# Redesigning a helical minibinder against a bacterial YegS/DAGK C-terminal domain-containing protein

Target sequence: MNLNKGDSWGSATSLPADGLVVQSNEDLFKQINAYKRNEKTLPVFGLLGGDLWRTLGGRSDRSRLHKEGAAGVNVDLGCILLDGKIFWFSSHVLIGKKFFGEMILISNVAYYGKMNVAPKAHPGDGRLDVLKIDLNFGQKLKALRRAASGTHVPHPGIRYERVKAEQFDLPKNSCVRIDGQKVGNFSNVSFRIEEQALKVIV

Starting binder, 71 residues: MSREEREVLARLERELSEIFFDFLEGRDVTRRSRRFLRELRRLAREFPDSPEVRKRARDDIKLVRVILKFQ

Backbone model:
Amino acid sequence: MNLNKGDSWGSATSLPADGLVVQSNEDLFKQINAYKRNEKTLPVFGLLGGDLWRTLGGRSDRSRLHKEGAAGVNVDLGCILLDGKIFWFSSHVLIGKKFFGEMILISNVAYYGKMNVAPKAHPGDGRLDVLKIDLNFGQKLKALRRAASGTHVPHPGIRYERVKAEQFDLPKNSCVRIDGQKVGNFSNVSFRIEEQALKVIV
Amino acid sequence: MSREEREVLARLERELSEIFFDFLEGRDVTRRSRRFLRELRRLAREFPDSPEVRKRARDDIKLVRVILKFQ
């Protein structure tokens, strides 16, 4: 995904000396939640992998993070309450019991792994993309085949919304994954965007 | 539908779901998927008196083959 050229999006900079380098969704998730739970100011993160990195068009060369000309980007962060437990996410929340059930994707980014699952999602537009996916087997198979290019939407079995906040109930003990991390089973979801809450270098 | 059929279908759904979510999370599912594909092919040809299990096995083969193409 490329940034909008008409916006004041990002600037050439380098990773500060007290910045942290992360290489995966898991690393970033753990760091963000640790800082937030301790009410500490988030550091600047240099990205070398993960879905936010992929969405921002990041490169794998670590040395470029320390050179002038790396892209410094302010991005939105998701904040989610699951049965009263708070988490922060940089990339996505996936709620699903099994392949043969409803799935809900709440996404800050376009990618889930190598698949462009939320092609309209942008981590700088102050919105979270919510896809409520109620497809039969054949429809899910077609969607999976098209997800590499993001051409699986629109579809009548995929309800697609762009919101700043939402709250809803889930079937009891629905499995929830945040930034690829299974965080448990829950019955109530409340989430909101935290605009421009995270600065990253890509 | 018999108890045996329900148990087979539940096992197939569990294995398919585990492969699918591991795949979404970027894990290498090649070996597990190929093993599951062998079981599915056997069920699609050889499970007597259950069109439902055979149909499910054929459908799951299609999905697992798509997952393998991403690997």
């Amino acid at each position: 995904m490329n940034l909008n050229k008409g916006d004041s999006w990002g600037s050439a900079t380098s990773l500060p000396a007290d910045g942290l380098v992360v290489q995966s969704n898991e690393d970033l998730f753990k760091q963000i939640n640790a800082y937030k739970r301790n009410e500490k100011t988030l550091p600047v993160f240099g990205l070398l992998g993960g879905d936010l990195w992929r969405t921002l068009g990041g490169r794998s060369d670590r040395s470029r993070l320390h050179k002038e000309g790396a892209a410094g980007v302010n991005v939105d962060l998701g904040c989610i309450l699951l049965d009263g437990k708070i988490f922060w996410f940089s990339s996505h929340v996936l709620i699903g019991k099994k392949f043969f059930g409803e799935m809900i994707l709440i996404s800050n980014v376009a990618y889930y792994g190598k698949m462009n699952v939320a092609p309209k999602a942008h981590p700088g537009d102050g919105r979270l993309d919510v896809l409520k996916i109620d497809l039969n087997f054949g429809q899910k198979l077609k969607a999976l085949r098209r997800a590499a290019s993001g051409t699986h939407v629109p579809h009548p079995g995929i309800r697609y919304e762009r919101v700043k906040a939402e709250q809803f109930d889930l079937p009891k003990n629905s499995c929830v994954r945040i930034d690829g991390q299974k965080v448990g089973n829950f019955s109530n979801v409340s989430f909101r965007i935290e605009e421009q809450a995270l600065k990253v270098i890509v | 539908m018999s108890r045996e059929e329900r148990e087979v279908l539940a096992r197939l759904e569990r294995e398919l779901s585990e492969i699918f979510f591991d795949f979404l999370e970027g894990r290498d599912v090649t070996r597990r998927s190929r093993r599951f594909l062998r079981e599915l092919r056997r069920l699609a040809r050889e499970f007597p008196d259950s069109p439902e299990v055979r149909k499910r096995a054929r459908d799951d083969i299609k999905l697992v083959r798509v997952i393998l193409k991403f690997q």

The site on the target combined a loop carrying Lys98, Phe99 and Phe100 with a helical face formed by Phe137, Leu141, Leu144, Arg145 and Ala148. Leu94, Met103, Tyr112, Met115 and Arg177 completed the surface. The binder's first helix ran along the loop toward Tyr112 and Arg177, while its third helix covered the helical face.

All structures and effects described here came from structure prediction, and no binding was measured. Each mutant was built on, and compared with, the best design so far, called the template.

## 1. Leu63→Tyr and Val66→Thr

Together, Leu63→Tyr and Val66→Thr were predicted to impair binding severely. On the binder's third helix, Leu63 had rested against the target's Phe99, Phe137 and Leu141, and Val66 against Leu144 and Arg145. The mutant had no reliable docked position. Both changes brought hydroxyl groups to a largely nonpolar surface, a plausible cost, but their effects could not be separated.

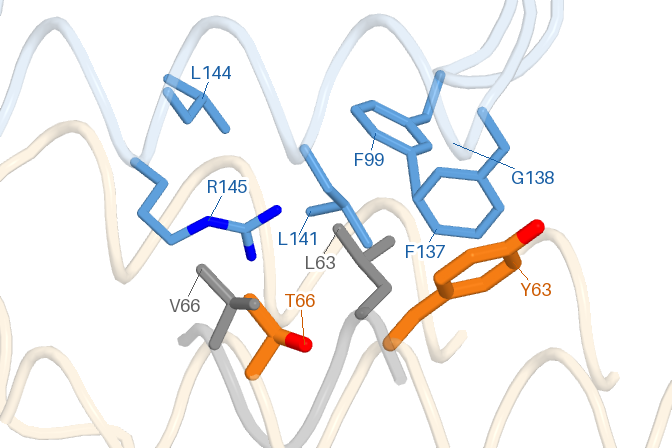
Leu63→Tyr and Val66→Thr near Phe99, Phe137, Leu141 and Leu144, with old side chains gray, new ones orange and target residues blue. In every panel, a dashed line is a polar contact in that particular model; the text follows the consensus of the predictions, so the two can differ.

## 2. Leu63→Gln

Leu63→Gln alone was computed to be highly unfavorable. Again, no dependable complex emerged. Glutamine is close to leucine in size, so the likely problem was burying its polar amide among the target's Phe99, Phe137 and Leu141.

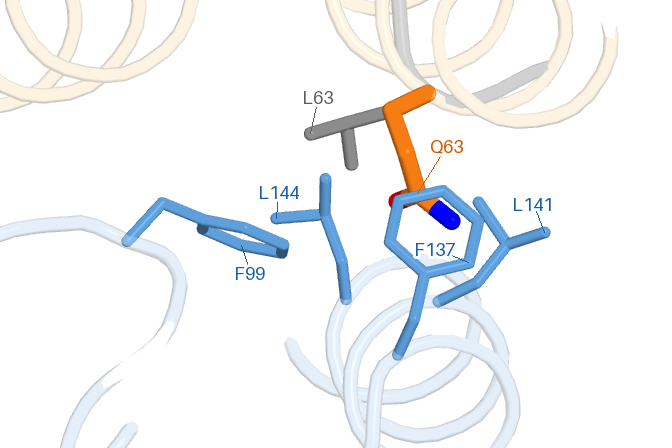
Leu63→Gln overlaid on the template's pose, beside Phe99, Phe137, Leu141 and Leu144.

## 3. Leu63→Ile

Leu63→Ile was predicted to improve binding, and this mutant became the template. Isoleucine kept leucine's hydrophobic partners, so its different branching may simply have fitted them better. Elsewhere, the binder's Lys62 reached Phe137, and its Glu25 traded a salt bridge with Arg177 for a hydrogen bond to Tyr112.

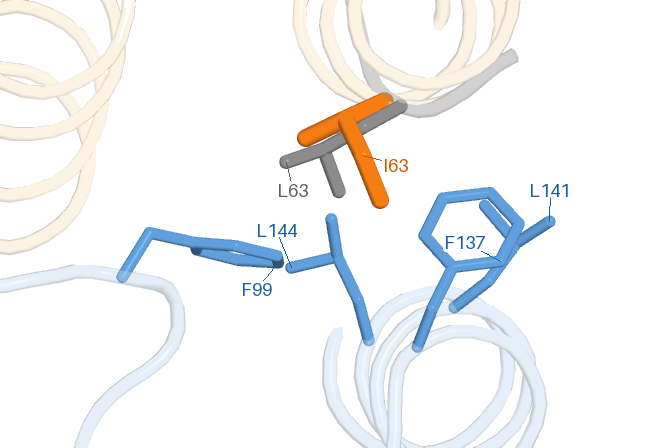
Leu63→Ile among Phe99, Phe137, Leu141 and Leu144.

## 4. Arg27→Glu

Arg27→Glu left predicted binding essentially unchanged and was not kept. Neither side chain made lasting contact with the target from this binder loop, which probably explains why reversing the charge mattered so little.

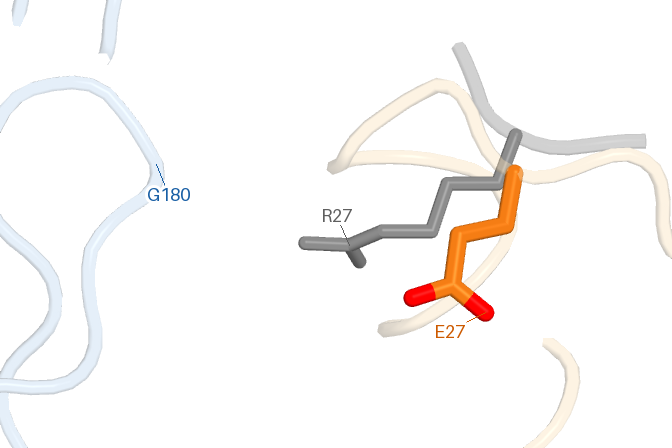
Arg27→Glu, shown with the target's Gly180.

## 5. Phe23→Trp and Glu25→Asp

The pairing of Phe23→Trp with Glu25→Asp was computed to be neutral, so the template stood. Both lay in the first helix. The larger tryptophan retained the target's Met115 and added Leu144, while aspartate gave up Tyr112 and Gly180 for a salt bridge with Arg177. The changes may have been individually minor or may have offset each other.

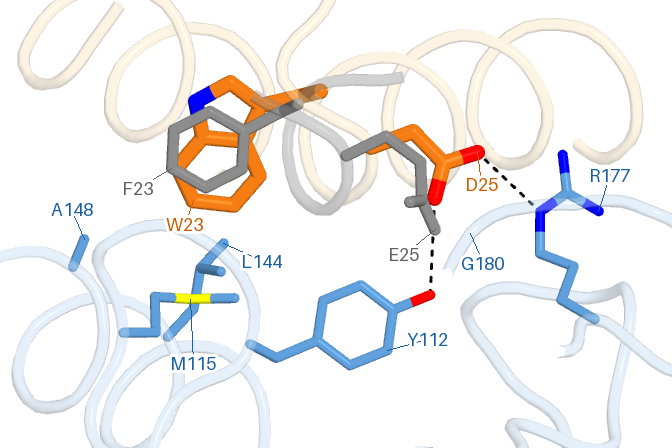
Phe23→Trp and Glu25→Asp with Tyr112, Met115, Leu144 and Arg177.

## 6. Leu24→Met

Leu24→Met made no appreciable difference to predicted binding and was set aside. Leucine, in the first helix, had touched the target's Tyr112 and Met115. Methionine kept only Tyr112, while the binder's Phe20 picked up Leu144. Contact between position 24 and Met115 therefore appeared dispensable.

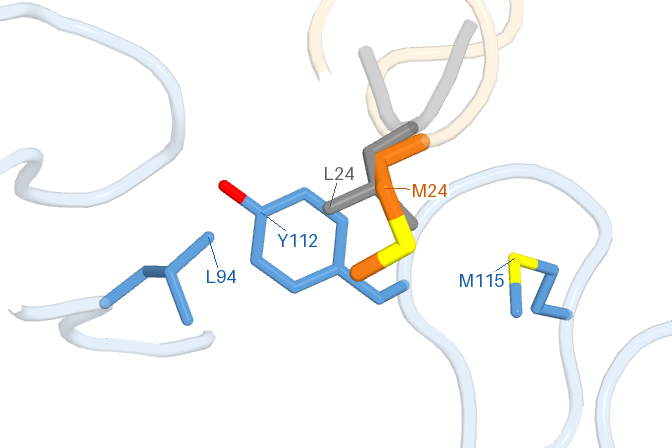
Leu24→Met beside Leu94, Tyr112 and Met115.

## 7. Phe20→Met

Phe20→Met was computed to be unfavorable. From the first helix, the phenylalanine ring had lain against the target's Phe99 and Met103, whereas methionine met Leu144 instead. The binder shifted, separating its Leu16 from Phe99 and its Leu24 from Met115, and breaking the hydrogen bond from Glu25 to Tyr112. The rigid ring probably seated the helix in a way that a flexible chain could not.

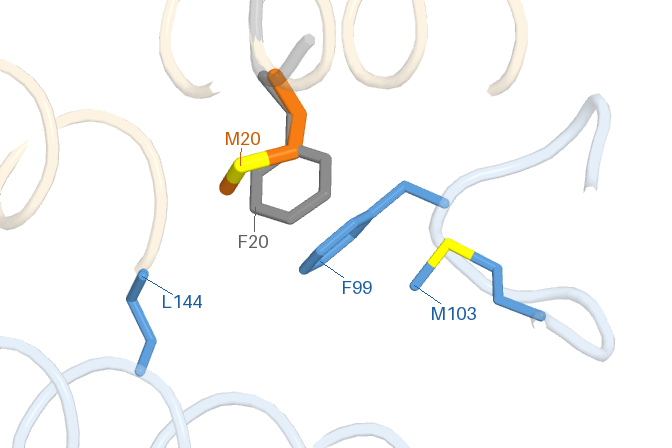
Phe20→Met near Phe99, Met103 and Leu144.

## 8. Glu13→Tyr

Replacing the first helix's Glu13 with tyrosine was predicted to impair binding. Glutamate had contacted the target's Lys98 and Phe100 and formed hydrogen bonds to the backbone of Phe99 and Phe100. Tyrosine retained only the packing against Phe100, apparently a poor exchange for those bonds. Farther along the helix, Leu24 lost Met115, and Glu25 moved from Tyr112 back to Arg177.

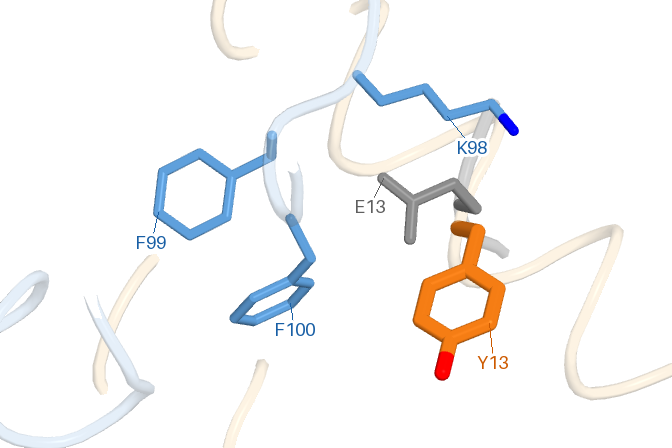
Glu13→Tyr beside Lys98, Phe99 and Phe100.

## 9. Ile63→Arg and Ile67→Thr

Combining Ile63→Arg with Ile67→Thr was computed to be strongly unfavorable. The binder could no longer be placed with confidence. Ile67 had only grazed the target's Leu144, while Ile63 had nestled among Phe99, Phe137 and Leu141. A buried charge at position 63 was thus the likelier cause, although neither change was tested alone.

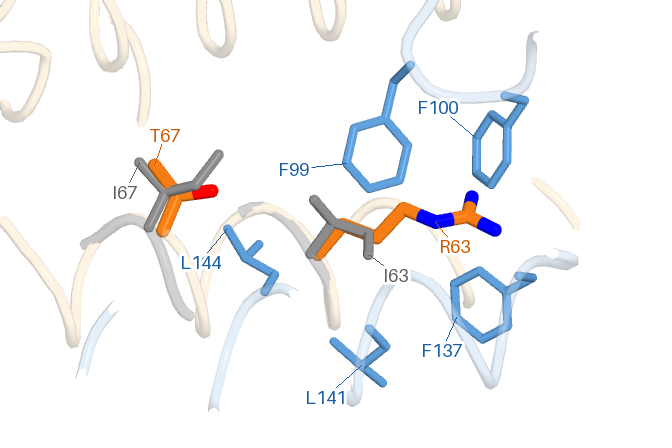
Ile63→Arg and Ile67→Thr superimposed on the template's pose, near Phe99, Phe137, Leu141 and Leu144.

## 10. Lys62→Met

With Lys62→Met, predicted binding stayed about level, and the template was retained. Both side chains reached from the third helix to the target's Phe137 and Leu141. Lysine was presumably contributing through its hydrocarbon stem, which methionine could mimic.

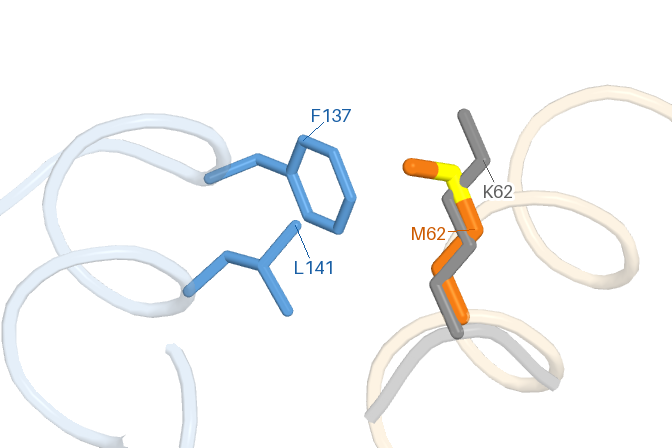
Lys62→Met against Phe137 and Leu141.

## 11. Glu25→Gln and Ile63→Leu

Glu25→Gln, together with the reversion Ile63→Leu, was predicted to impair binding greatly. No trustworthy pose remained to inspect. The template's Glu25 had contacted Tyr112 and Gly180, and glutamine removed its negative charge near the target's Arg177. Because the starting design had docked with Leu63, the lost charge may have compounded a poorer fit at position 63.

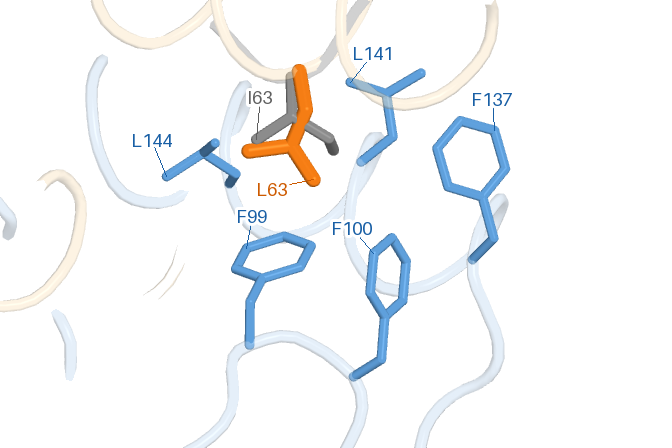
Ile63→Leu, part of this double mutant, laid onto the template's pose beside Phe99, Phe137, Leu141 and Leu144.

## 12. Glu13→Asp and Phe21→Ser

The double change Glu13→Asp and Phe21→Ser was computed to be very unfavorable. It yielded no credible binding mode. In the first helix, Phe21 had spanned the target's Leu94, Lys97, Met103 and Arg177, a surface that serine is too small to cover. The shorter aspartate may also have fallen short of the backbone of Phe99 and Phe100, so the loss could not be assigned to either change.

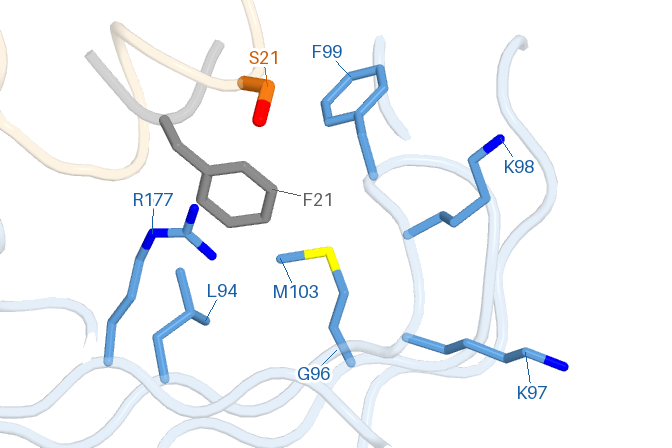
Phe21→Ser, part of this double mutant, with Leu94, Lys97, Met103 and Arg177.

## 13. Glu25→Asp and Phe70→Met

Glu25→Asp with Phe70→Met was computed to be favorable, and both changes entered the template. Aspartate exchanged Tyr112 and Gly180 for a salt bridge with Arg177. At the end of the third helix, phenylalanine had touched only the target's Ala148, while the more pliable methionine also reached Met115 and Leu144. Asp25 had brought no net gain alongside Trp23, which hinted at a role for Met70 without establishing one.

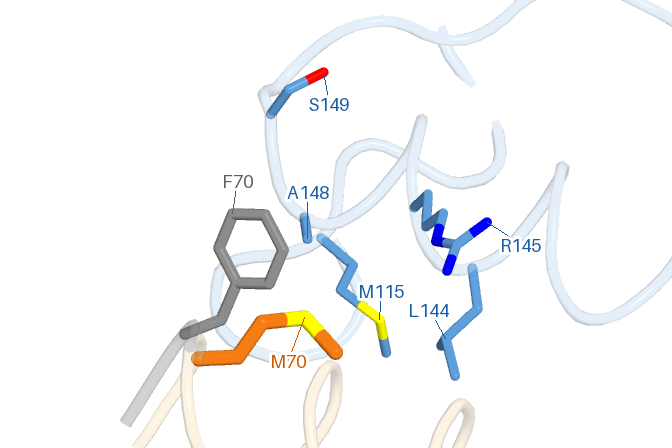
Phe70→Met, part of this double mutant, near Met115, Leu144 and Ala148.

## 14. Asp59→Glu

Lengthening Asp59 to glutamate had little effect on predicted binding, and aspartate stayed. Either acid leaned from the third helix onto the target's Phe137, and the extra methylene found no new partner.

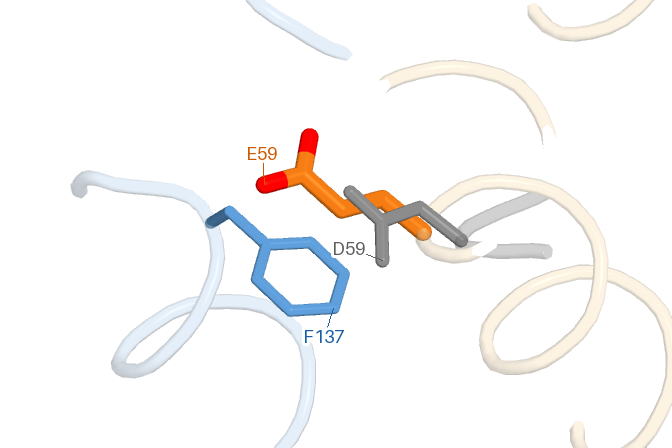
Asp59→Glu next to Phe137.

## 15. Ile63→Ser

Ile63→Ser was predicted to impair binding sharply. In the current template, isoleucine contacted the target's Phe99, Phe137, Leu141 and Leu144, but serine reached only Phe137. Nearby, the binder's Lys62 lost Leu141, and its Val66 slid from Leu144 to Leu141. The small polar side chain probably left the hydrophobic patch underfilled, and a new salt bridge between Glu13 and the target's Lys98 did not compensate.

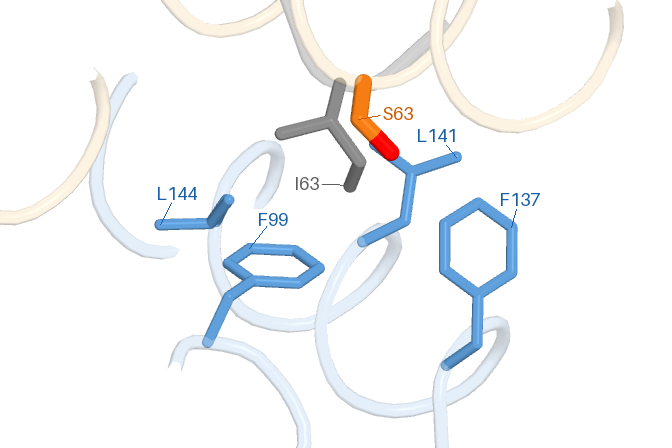
Ile63→Ser facing Phe99, Phe137, Leu141 and Leu144.

## 16. Leu24→Ala

Trimming Leu24 to alanine was predicted to improve binding, and the change was carried forward. Alanine kept the target's Tyr112 and relinquished Met115, which the binder's Phe20 now reached. Glu13 regained contact with Lys98, although Met70 lost Met115 and Ala148. Since the bulkier methionine had been neutral here, the smaller side chain may have let the first helix settle more comfortably, but the contacts alone did not explain the gain.

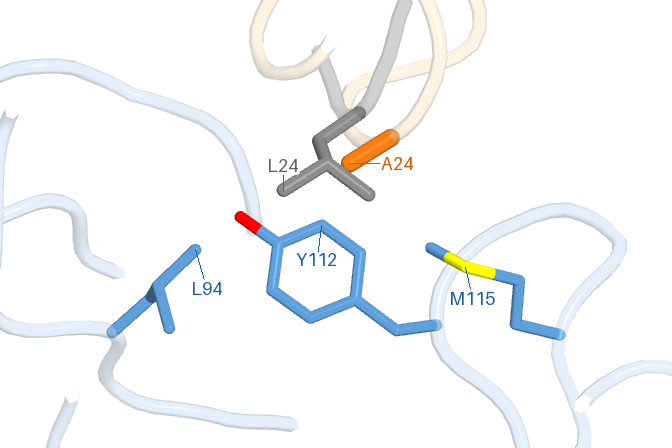
Leu24→Ala beside Leu94, Tyr112 and Met115.

## 17. Ala44→Ile and Lys62→Leu

Ala44→Ile plus Lys62→Leu was computed to be roughly neutral and was not adopted. Position 44, in the second helix, had no stable target contact with either side chain. Lys62 had by now touched only the target's Leu141, and leucine added Phe137. As with methionine earlier, a more hydrophobic residue here brought no evident benefit.

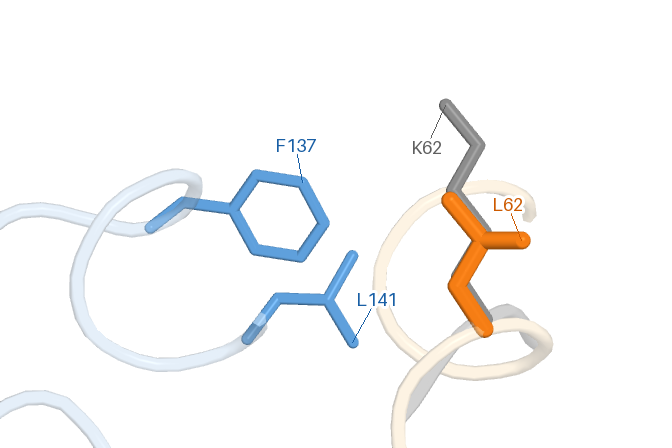
Lys62→Leu, part of this double mutant, against Phe137 and Leu141.

## The final design and what the target favors

The best design was mutant 16, which carried Leu24→Ala, Glu25→Asp, Leu63→Ile and Phe70→Met. Its interface was modelled with confidence, and it was predicted to bind far better than the starting design.

Final sequence: MSREEREVLARLERELSEIFFDFADGRDVTRRSRRFLRELRRLAREFPDSPEVRKRARDDIKIVRVILKMQ

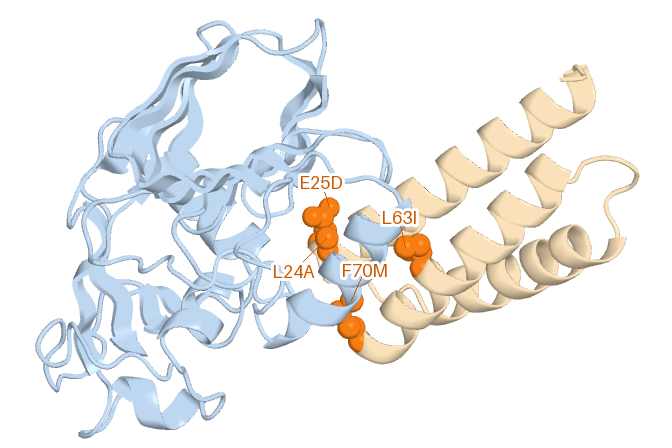
The final complex, with the target pale blue, the binder pale orange and the side chains that differ from the start as orange spheres.

The predictions favored a branched hydrophobic residue at binder position 63, against the target's Phe99, Phe137 and Leu141. Isoleucine outperformed leucine, and every mutant with a polar or charged residue there fared far worse. On the first helix, they favored the aromatic Phe20 over Phe99 and Met103, glutamate at 13 beside the Lys98 loop, and a small residue at 24 against Tyr112.

Support for Phe21 over Leu94 and Met103, an acid at 25 near Arg177, and Val66 and Met70 against Leu144 came only from paired changes and was less certain. Positions 27, 59 and 62 tolerated the substitutions tried. The main things to avoid, by these predictions, were polarity at 63, loss of the ring at 20, and trading the glutamate at 13 for aromatic bulk.